Scientist: The target is ribonuclease VapC: MIYLDSAAVIKMLRREEETPDLIAWLNDHGGVPLVSSVLVEVEVPRALRRAAPQALVGVPAVLGRLYRVEIDAGVRAAAGAYAEPLLRSLHAIHLATAETLARQAGGDFVAFVTYDRRLLEAAKAAGLAVASPGMN

The starting nanobody, numbered sequentially along its chain, is: QVQLQESGGGLVQAGGSLRLSCAASGYTVSDYFHAWYRQAPGKEREFVAAIFRKRLTFYADSVKGRFTISRDNAKNTVYLQMNSLKPEDTAVYYCAANRYSGGKPSRYWGQGTQVTVSS

Predicted starting complex, target first:
């Protein structure tokens, strides 16, 4: 599975600098299920209303390509327990969701995809495989 | 040599059920994760359901609660139980076997089986 955070999902909905590389990378991993948190159902449309409201029409189609994981008690507890004080709450939920999935998937977890450098470093520190296609 | 053969497709009325089978040969099904995809005429192939090696399952929103993916290791077969079928479920259904080992994933497709849901 490939885990996408909200920033990665937004790049699928509006063209940004990294979008061509992200799409190419996802196409190279065709047949691998795309997953995220239910947070993207809120974060993605909220961000697009601010930055690119014309892209809102595409949200149902892109979210329909993702399996979206509920924020259960296990995920909430793990998210609250990260020692890093600069890891923000929504990033902590994404990271905890991805760690839970990686533990359940084993070798079937391909990558945690994010473009936030702090979240990327937290994912590496947690032992997750990461990708940020097109990021410098 | 990895081979996948889908079966169990056919014509069914809306509200009906079908069970698709994906018989594997040349590998052990518990060593791969499997997914079902479908392709309707004039549309791109879309994800339906996946089952991972440790039996974690994922479903597309359009089928969640109606479809169930499962694996029988003794029969070396993956199944898709499709209940409460709708005309929108009409498509060719493909089984895929995937393995990822830190590089580009290896992926194998079956030939597909036609599912037609009449109103």
């Amino acid at each position: 599975m490939i885990y996408l955070d909200s920033a990665a999902v937004i790049k699928m909905l509006r063209r940004e600098e990294e979008t061509p590389d992200l799409i190419a990378w996802l196409n190279d991993h065709g047949g691998v299920p795309l997953v995220s948190s239910v947070l993207v159902e809120v974060e993605v449309p909220r961000a697009l209303r601010r930055a690119a409201p014309q892209a809102l029409v595409g949200v149902p189609a892109v979210l329909g390509r993702l399996y979206r994981v509920e924020i259960d008690a296990g995920v909430r507890a793990a998210a609250g327990a990260y020692a890093e004080p600069l890891l923000r709450s929504l990033h902590a939920i994404h990271l905890a969701t991805a760690e839970t999935l990686a533990r359940q998937a084993g070798g079937d977890f391909v990558a945690f995809v994010t473009y936030d450098r702090r979240l990327l470093e937290a994912a590496k520190a947690a032992g997750l495989a990461v990708a940020s296609p097109g990021m410098n | 040599q990895v081979q996948l053969q889908e079966s169990g497709g056919g014509l069914v009325q809306a509200g009906g059920s079908l069970r698709l089978s994906c018989a594997a040969s040349g590998y052990t099904v518990s060593d791969y994760f499997h997914a079902w995809y479908r392709q309707a005429p004039g549309k791109e192939r879309e994800f339906v359901a996946a089952i991972f090696r440790k039996r974690l399952t994922f479903y597309a929103d359009s089928v969640k609660g109606r479809f169930t993916i499962s694996r029988d290791n003794a029969k070396n077969t993956v199944y898709l139980q499709m209940n409460s079928l709708k005309p929108e479920d009409t498509a060719v259904y493909y089984c895929a076997a995937n393995r990822y080992s830190g590089g580009k994933p290896s992926r194998y497709w079956g030939q597909g089986t036609q599912v037609t849901v009449s109103s």

Colleague: Every structure and outcome here comes from computational prediction, with nothing measured in an assay.

Scientist: What is the predicted impact of the binder swaps F58R and Y100H on binding strength?

Colleague: Predicted binding strength decreases sharply. In the starting design, Phe58 in CDR2 rests on a hydrophobic patch formed by the target's Met1, Val35, Tyr67 and Leu101, while Tyr100 in CDR3 touches the target's His29 and Val110. The mutant cannot be placed reliably on the target. A charged arginine probably suits that patch poorly, though either swap could contribute.

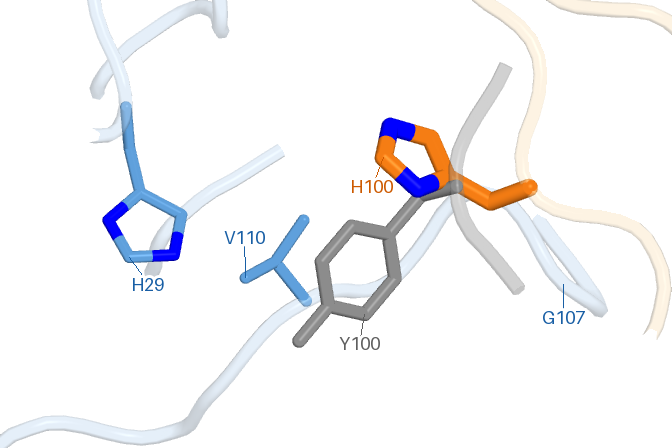
Y100H is laid onto the earlier pose near target His29 and Val110, with the old side chain gray, the new one orange and target residues blue. Throughout, dashed lines are the polar contacts of just the one model drawn; a bond that most other predictions lack is treated as absent in the text.

Scientist: Can F52N with F58Y be regarded as beneficial for engaging the target?

Colleague: No, the pair is predicted to be highly detrimental. The binder's Phe52, also in CDR2, lies against the target's Met1, Pro33 and Asp108. With both phenylalanines replaced, no dependable binding arrangement emerges. Each swap adds polarity to a largely nonpolar contact, but this mutant cannot separate their effects.

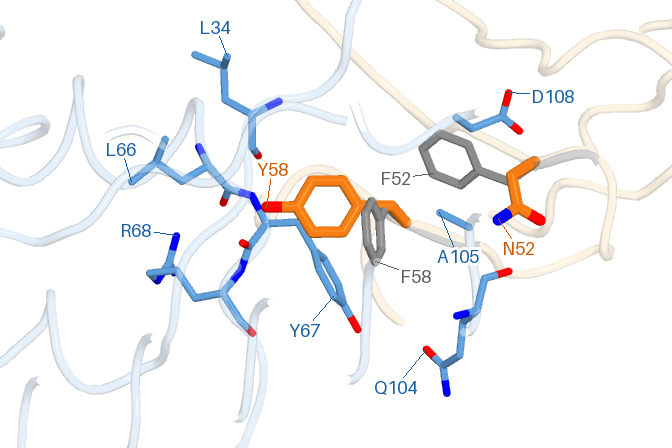
F52N and F58Y are laid onto the earlier pose, with target Tyr67, Gln104 and Asp108.

Scientist: Does F52V alone leave binding intact?

Colleague: No, it severely impairs predicted binding, and the nanobody's position becomes uncertain. Valine is hydrophobic but short, so it probably cannot reach across the target's Pro33 and Asp108 as the ring does.

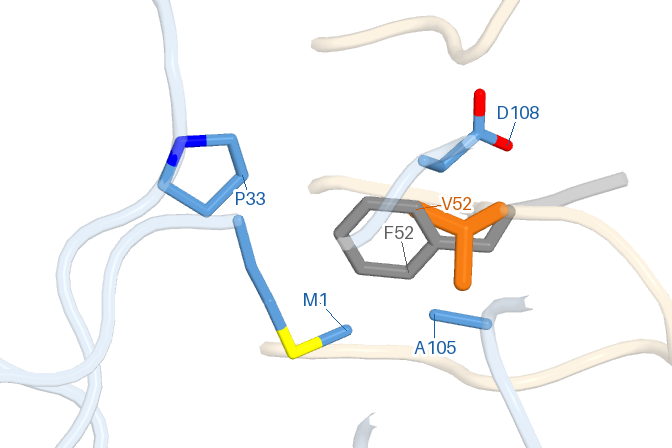
F52V is shown with target Met1, Pro33 and Asp108.

Scientist: In which direction is F58Y alone predicted to shift affinity?

Colleague: Downward; computed affinity drops steeply, and the mutant has no well-defined placement. Tyrosine adds only a hydroxyl, which suggests that the patch around the target's Val35 and Leu101 lacks either room or a hydrogen-bond partner for it.

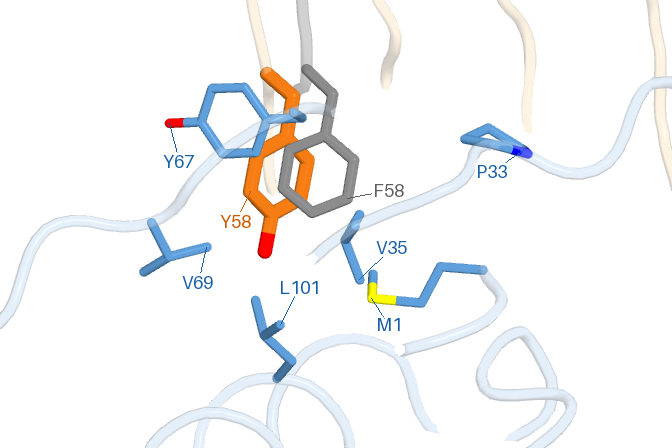
F58Y is shown with target Met1, Val35, Tyr67 and Leu101.

Scientist: True or false: F52M makes the nanobody a weaker binder in the predictions.

Colleague: False; its predicted binding barely shifts. Methionine gives up the target's Met1 but still reaches Pro33 and Asp108, so a long nonpolar chain can apparently stand in for the ring. The starting design remains the running best.

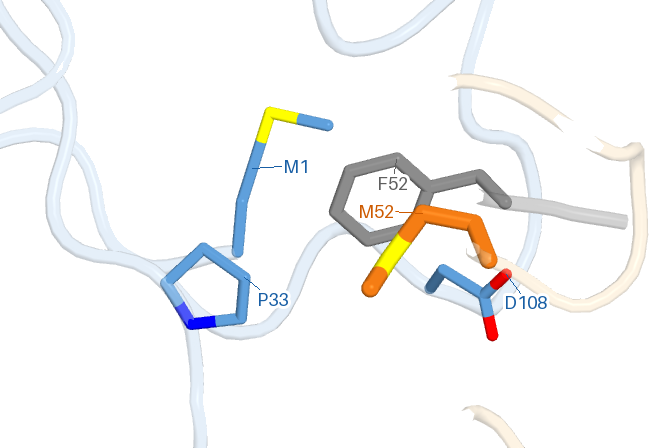
F52M is shown with target Met1, Pro33 and Asp108.

Scientist: Does Y100M impair binding?

Colleague: Yes, predicted binding is impaired. The tyrosine leans on the target's His29 and Val110, but the mutant's placement is too uncertain to say what methionine touches. The contacts leave the cause open.

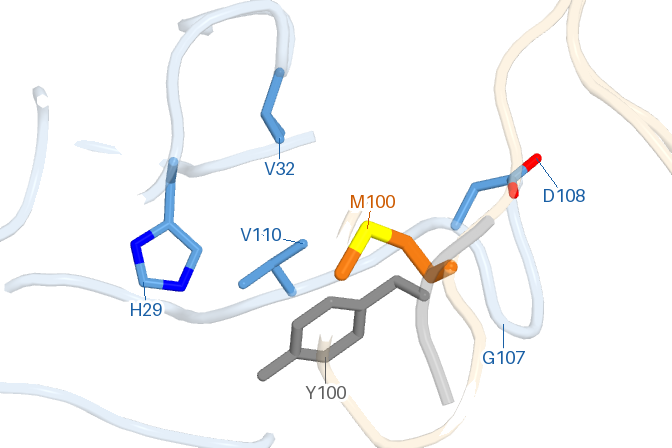
Y100M is shown with target His29, Val32 and Val110.

Scientist: What does R107Q, in CDR3, do to modelled binding strength?

Colleague: Modelled binding strength increases greatly, and this mutant becomes the running best. The binder's Arg107 hydrogen-bonds to the backbone of target Gly30 and touches Gly31; glutamine keeps only the Gly31 contact. Elsewhere, binder Ala50 meets target Pro33, and binder Asn98 settles against target Gly31 and hydrogen-bonds to its backbone, while binder Arg53 leaves target Gly107. The benefit may come from this resettling of the neighbors, since glutamine itself adds no contact.

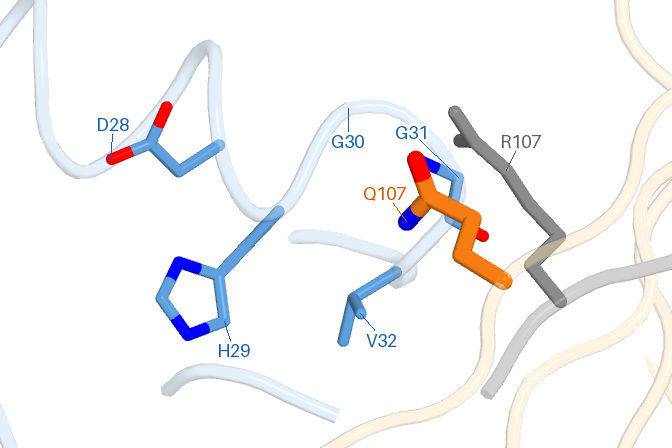
R107Q is shown with the target stretch from Asp28 to Val32.

Scientist: With Gln107 carried forward, can F33V plus F58M be regarded as beneficial?

Colleague: No, the pair is predicted to be inconsequential and is not kept. In CDR1, Val33 retains the target's Pro33 and Asp108 but loses Val32, which the phenylalanine touches. Binder Met58 covers the hydrophobic patch except for Leu101.

Meanwhile, binder Phe47 gains a backbone-to-backbone hydrogen bond with target Gly64, and binder Lys104 forms a salt bridge with target Asp28. Phe47 also leaves target Pro33, and binder Asn98 no longer rests against target Gly31. The gains and losses may cancel.

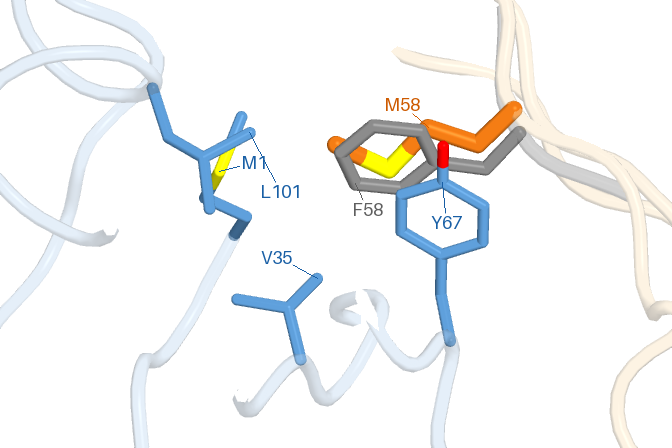
F58M is shown with target Met1, Val35, Tyr67 and Leu101.

Scientist: Does F33M with F58K leave binding intact?

Colleague: No, it greatly impairs predicted binding. Binder Met33 keeps the target's Pro33 and Asp108 and loses Val32, as valine does. Binder Lys58 touches only Tyr67 of the target's patch. A charge beside that nonpolar surface is a plausible cause, although neither swap is tested alone.

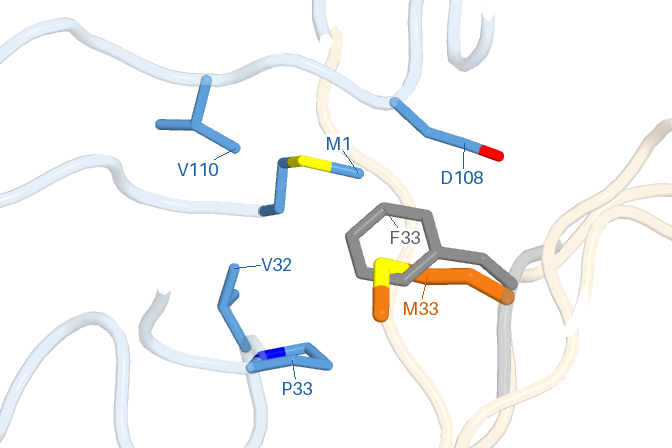
F33M is shown with target Val32, Pro33 and Asp108.

Scientist: Which way are F33Y and F52D together expected to move affinity?

Colleague: Downward; expected affinity falls a long way. Both original rings touch the target's Pro33 and Asp108, and the mutant yields no trustworthy complex. An aspartate at binder position 52 would remove nonpolar bulk and could repel Asp108. The tyrosine's share is unknown.

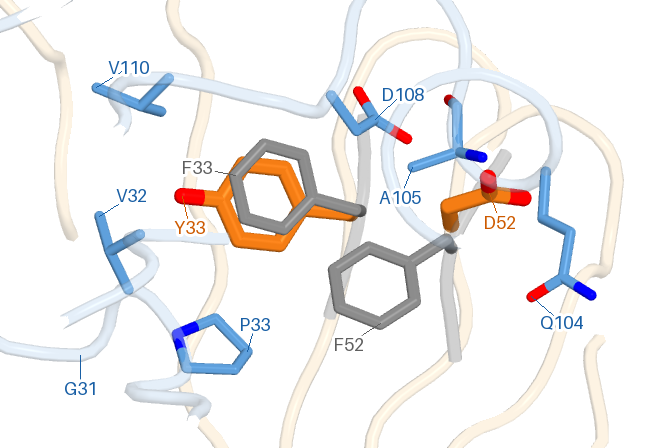
F33Y and F52D are shown with target Val32, Pro33 and Asp108.

Scientist: True or false: F33V with F58L weakens predicted binding.

Colleague: False, the nanobody is predicted to bind more strongly, and both swaps join Gln107 in the running best. Binder Val33 again holds the target's Pro33 and Asp108 without Val32, while binder Leu58 reaches only target Tyr67. The shifts seen with F33V and F58M recur, including the bond to target Gly64 and the salt bridge to target Asp28. Binder Asp61 also loses its salt bridge with target Arg68.

Those two mutants differ only at position 58, so leucine is favored over methionine in this setting. The contacts do not explain why, as leucine touches less of the patch.

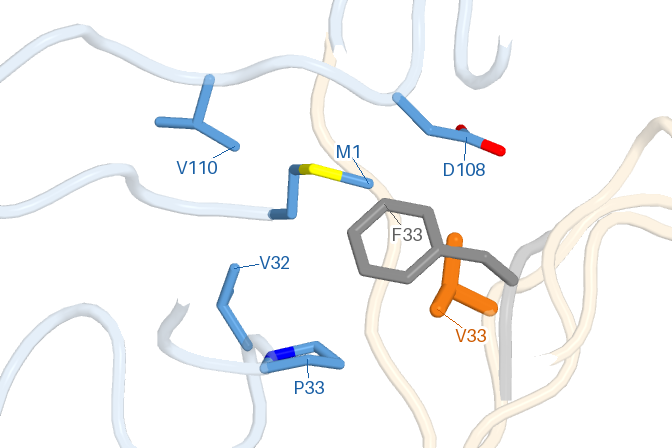
F33V is shown with target Val32, Pro33 and Asp108.

Scientist: Does F52Y impair binding of this running best?

Colleague: Yes, computed binding is badly impaired. Tyrosine keeps the target's Met1, Pro33 and Asp108 and adds Ala105. Binder Phe47 regains target Pro33, the salt bridge to target Arg68 returns, and binder Gln107 bonds to the backbone of target Gly31.

However, binder Val33 loses target Pro33, and binder Arg53 loses its backbone hydrogen bond and close fit with target Asp108. Accommodating the hydroxyl seems to disturb contacts that matter more than those gained.

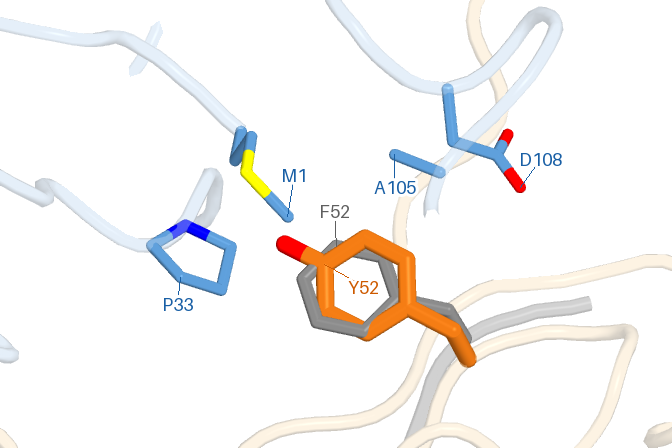
F52Y is shown with target Met1, Pro33, Ala105 and Asp108.

Scientist: What is the combined impact of H34M, L56M, P105L and Q107L?

Colleague: Predicted binding strength decreases markedly. Binder position 34, in CDR1, makes no lasting target contact either way. In CDR2, Met56 adds the target's Met1 and Ala105 to leucine's contact with Gln104. In CDR3, Leu105 touches the target's His29 and Val32, as proline does.

In the running best, Gln107 now hydrogen-bonds to the target backbone at Asn27, Asp28 and Gly30. Leucine's side chain cannot, and simply lies against Gly30 and Gly31. Binder Phe47 also trades target Gly64, Arg65 and Tyr67 for Pro33, while the salt bridge to target Arg68 returns. The lost hydrogen bonds are a reasonable suspect, but no swap is isolated.

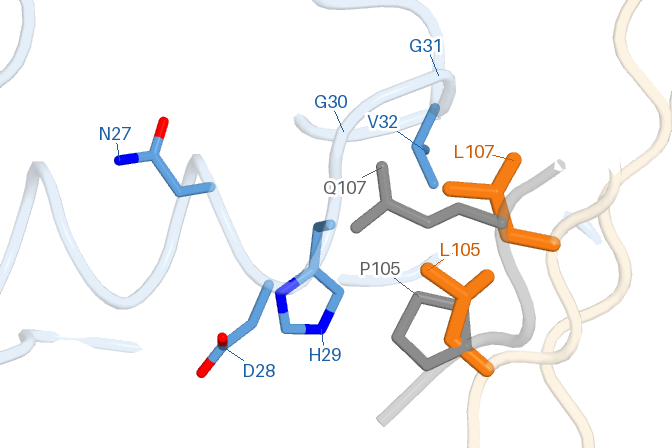
Q107L and P105L are shown with the target stretch from Asn27 to Val32.

Scientist: Can F52R with Y59F be considered beneficial?

Colleague: No, it is predicted to be very detrimental, and no reliable complex emerges. Binder Tyr59, in CDR2, only grazes target Tyr67. Suspicion therefore falls more on putting a charge against the target's Met1 and Pro33, even with acidic Asp108 nearby, though Y59F cannot be cleared.

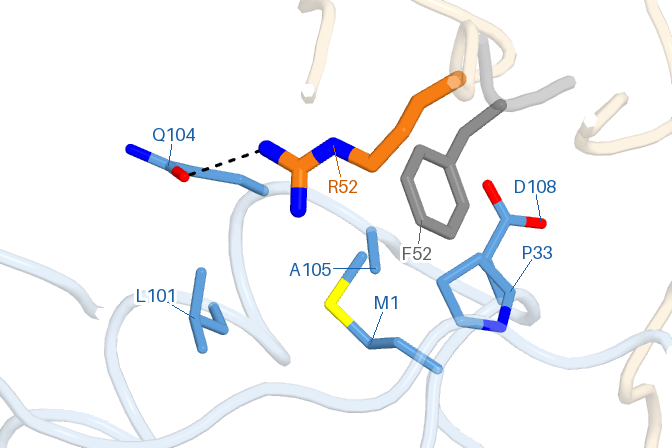
F52R is shown with target Met1, Pro33 and Asp108.

Scientist: Do R55G, L58F, P105L and Q107R together leave binding intact?

Colleague: Yes, and they improve predicted binding, giving a new running best. Binder Phe58 again spans the target's Met1, Val35, Tyr67 and Leu101. Binder Arg107 keeps hydrogen bonds to the backbone of target Asn27 and Asp28, and lies along Asp28 and His29 instead of Gly30. Binder Leu105 retains proline's partners, and position 55 in CDR2 has no persistent contact before or after. Binder Lys104 loses its contact and salt bridge with target Asp28. Fuller coverage of the patch may help, but the credit belongs to the set.

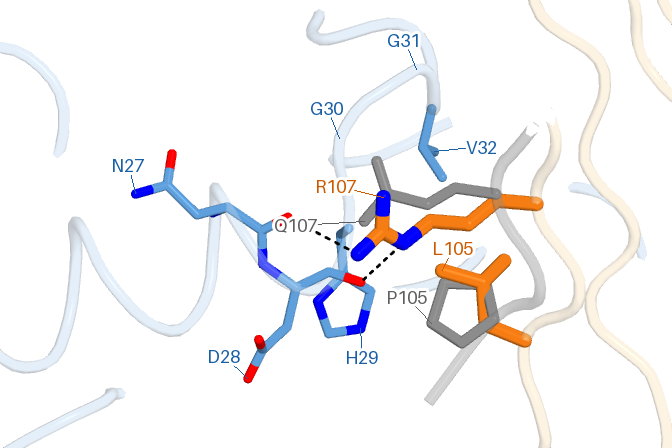
Q107R and P105L are shown with the target stretch from Asn27 to Val32.

Scientist: In which direction does R53N shift computed affinity?

Colleague: Downward; computed affinity drops heavily, and the nanobody's placement becomes unreliable. Arg53, in CDR2, holds the target's Asp108 through a salt bridge, a backbone hydrogen bond and close packing. Asparagine is shorter and neutral, so it probably gives up an anchoring charge pair.

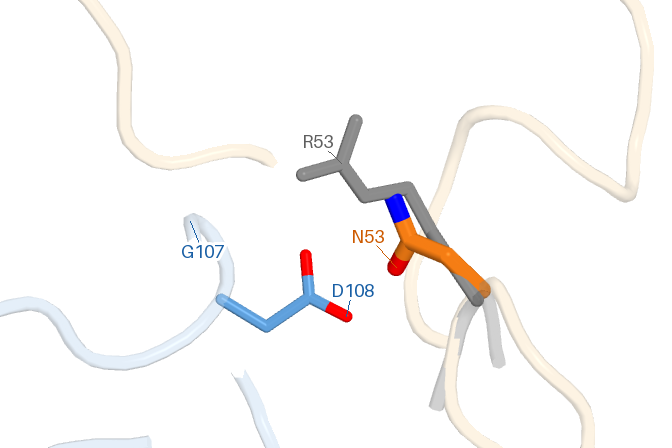
R53N is laid onto the earlier pose beside target Gly107 and Asp108.

Scientist: True or false: Y100L is expected to make a weaker binder.

Colleague: False; expected binding barely shifts, and the running best stands. The tyrosine now touches only target Val110, and leucine does the same. Binder Asn98 loses its hydrogen bond to target Gly31, while binder Arg107 exchanges a bond to target Asn27 for one to Gly30.

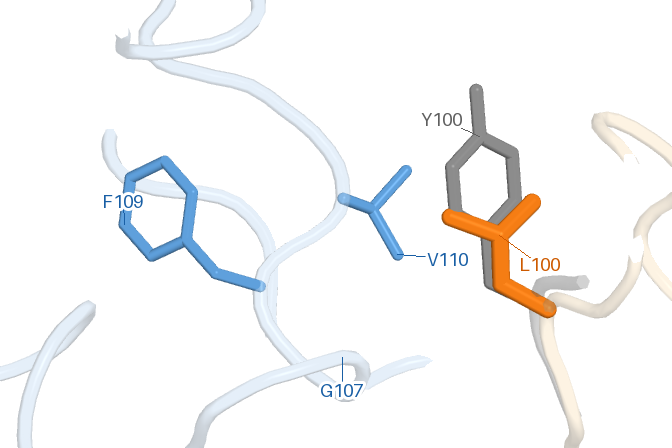
Y100L is shown with target Gly107, Phe109 and Val110.

Scientist: Does Y100N impair binding?

Colleague: No; predicted binding is left intact, and the swap is not kept. Asparagine also reaches target Val110, and the bond from binder Asn98 to target Gly31 again disappears. Position 100 seems tolerant here. Methionine's setback occurs in the starting design, where the tyrosine also touches target His29, so context may matter.

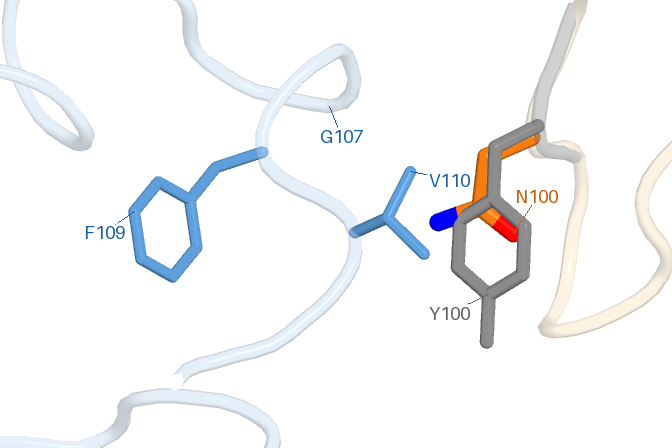
Y100N is shown with target Gly107, Phe109 and Val110.

Scientist: Which design is best overall?

Colleague: It is the mutant that brings in R55G, L58F, P105L and Q107R: QVQLQESGGGLVQAGGSLRLSCAASGYTVSDYVHAWYRQAPGKEREFVAAIFRKGLTFYADSVKGRFTISRDNAKNTVYLQMNSLKPEDTAVYYCAANRYSGGKLSRYWGQGTQVTVSS

Since positions 58 and 107 return to their starting residues, its net swaps are F33V, R55G and P105L. It is predicted to bind far better than the start, with a confidently modelled interface.

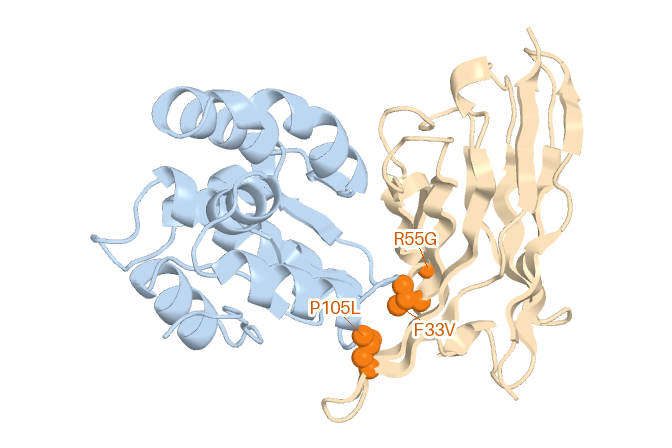
The whole final complex is shown with the target pale blue, the binder pale orange and the side chains that differ from the start as orange spheres.

Scientist: What does this target want from a binder?

Colleague: The predictions favor an interface built around CDR2. Binder position 52 needs a long nonpolar side chain, phenylalanine or methionine, against the target's Pro33 and Asp108, with Arg53 beside it to pair with that aspartate. Position 58 suits a hydrophobic residue: phenylalanine covers the target's Met1, Val35, Tyr67 and Leu101, while leucine or methionine is accommodated alongside Val33.

Along the target backbone from Asn27 to Gly31, the predictions favor hydrogen-bond donors: binder Tyr37, Asn98, and glutamine or arginine at 107, depending on the surrounding sequence. Valine suffices at binder position 33, and position 100 accepts leucine or asparagine in the best design.

They disfavor a hydroxyl on the ring at 52 or 58, a short side chain at 52, and asparagine in place of Arg53. Charges at 52 or 58 and leucine at 107 also look best avoided, though that evidence comes only from combined swaps.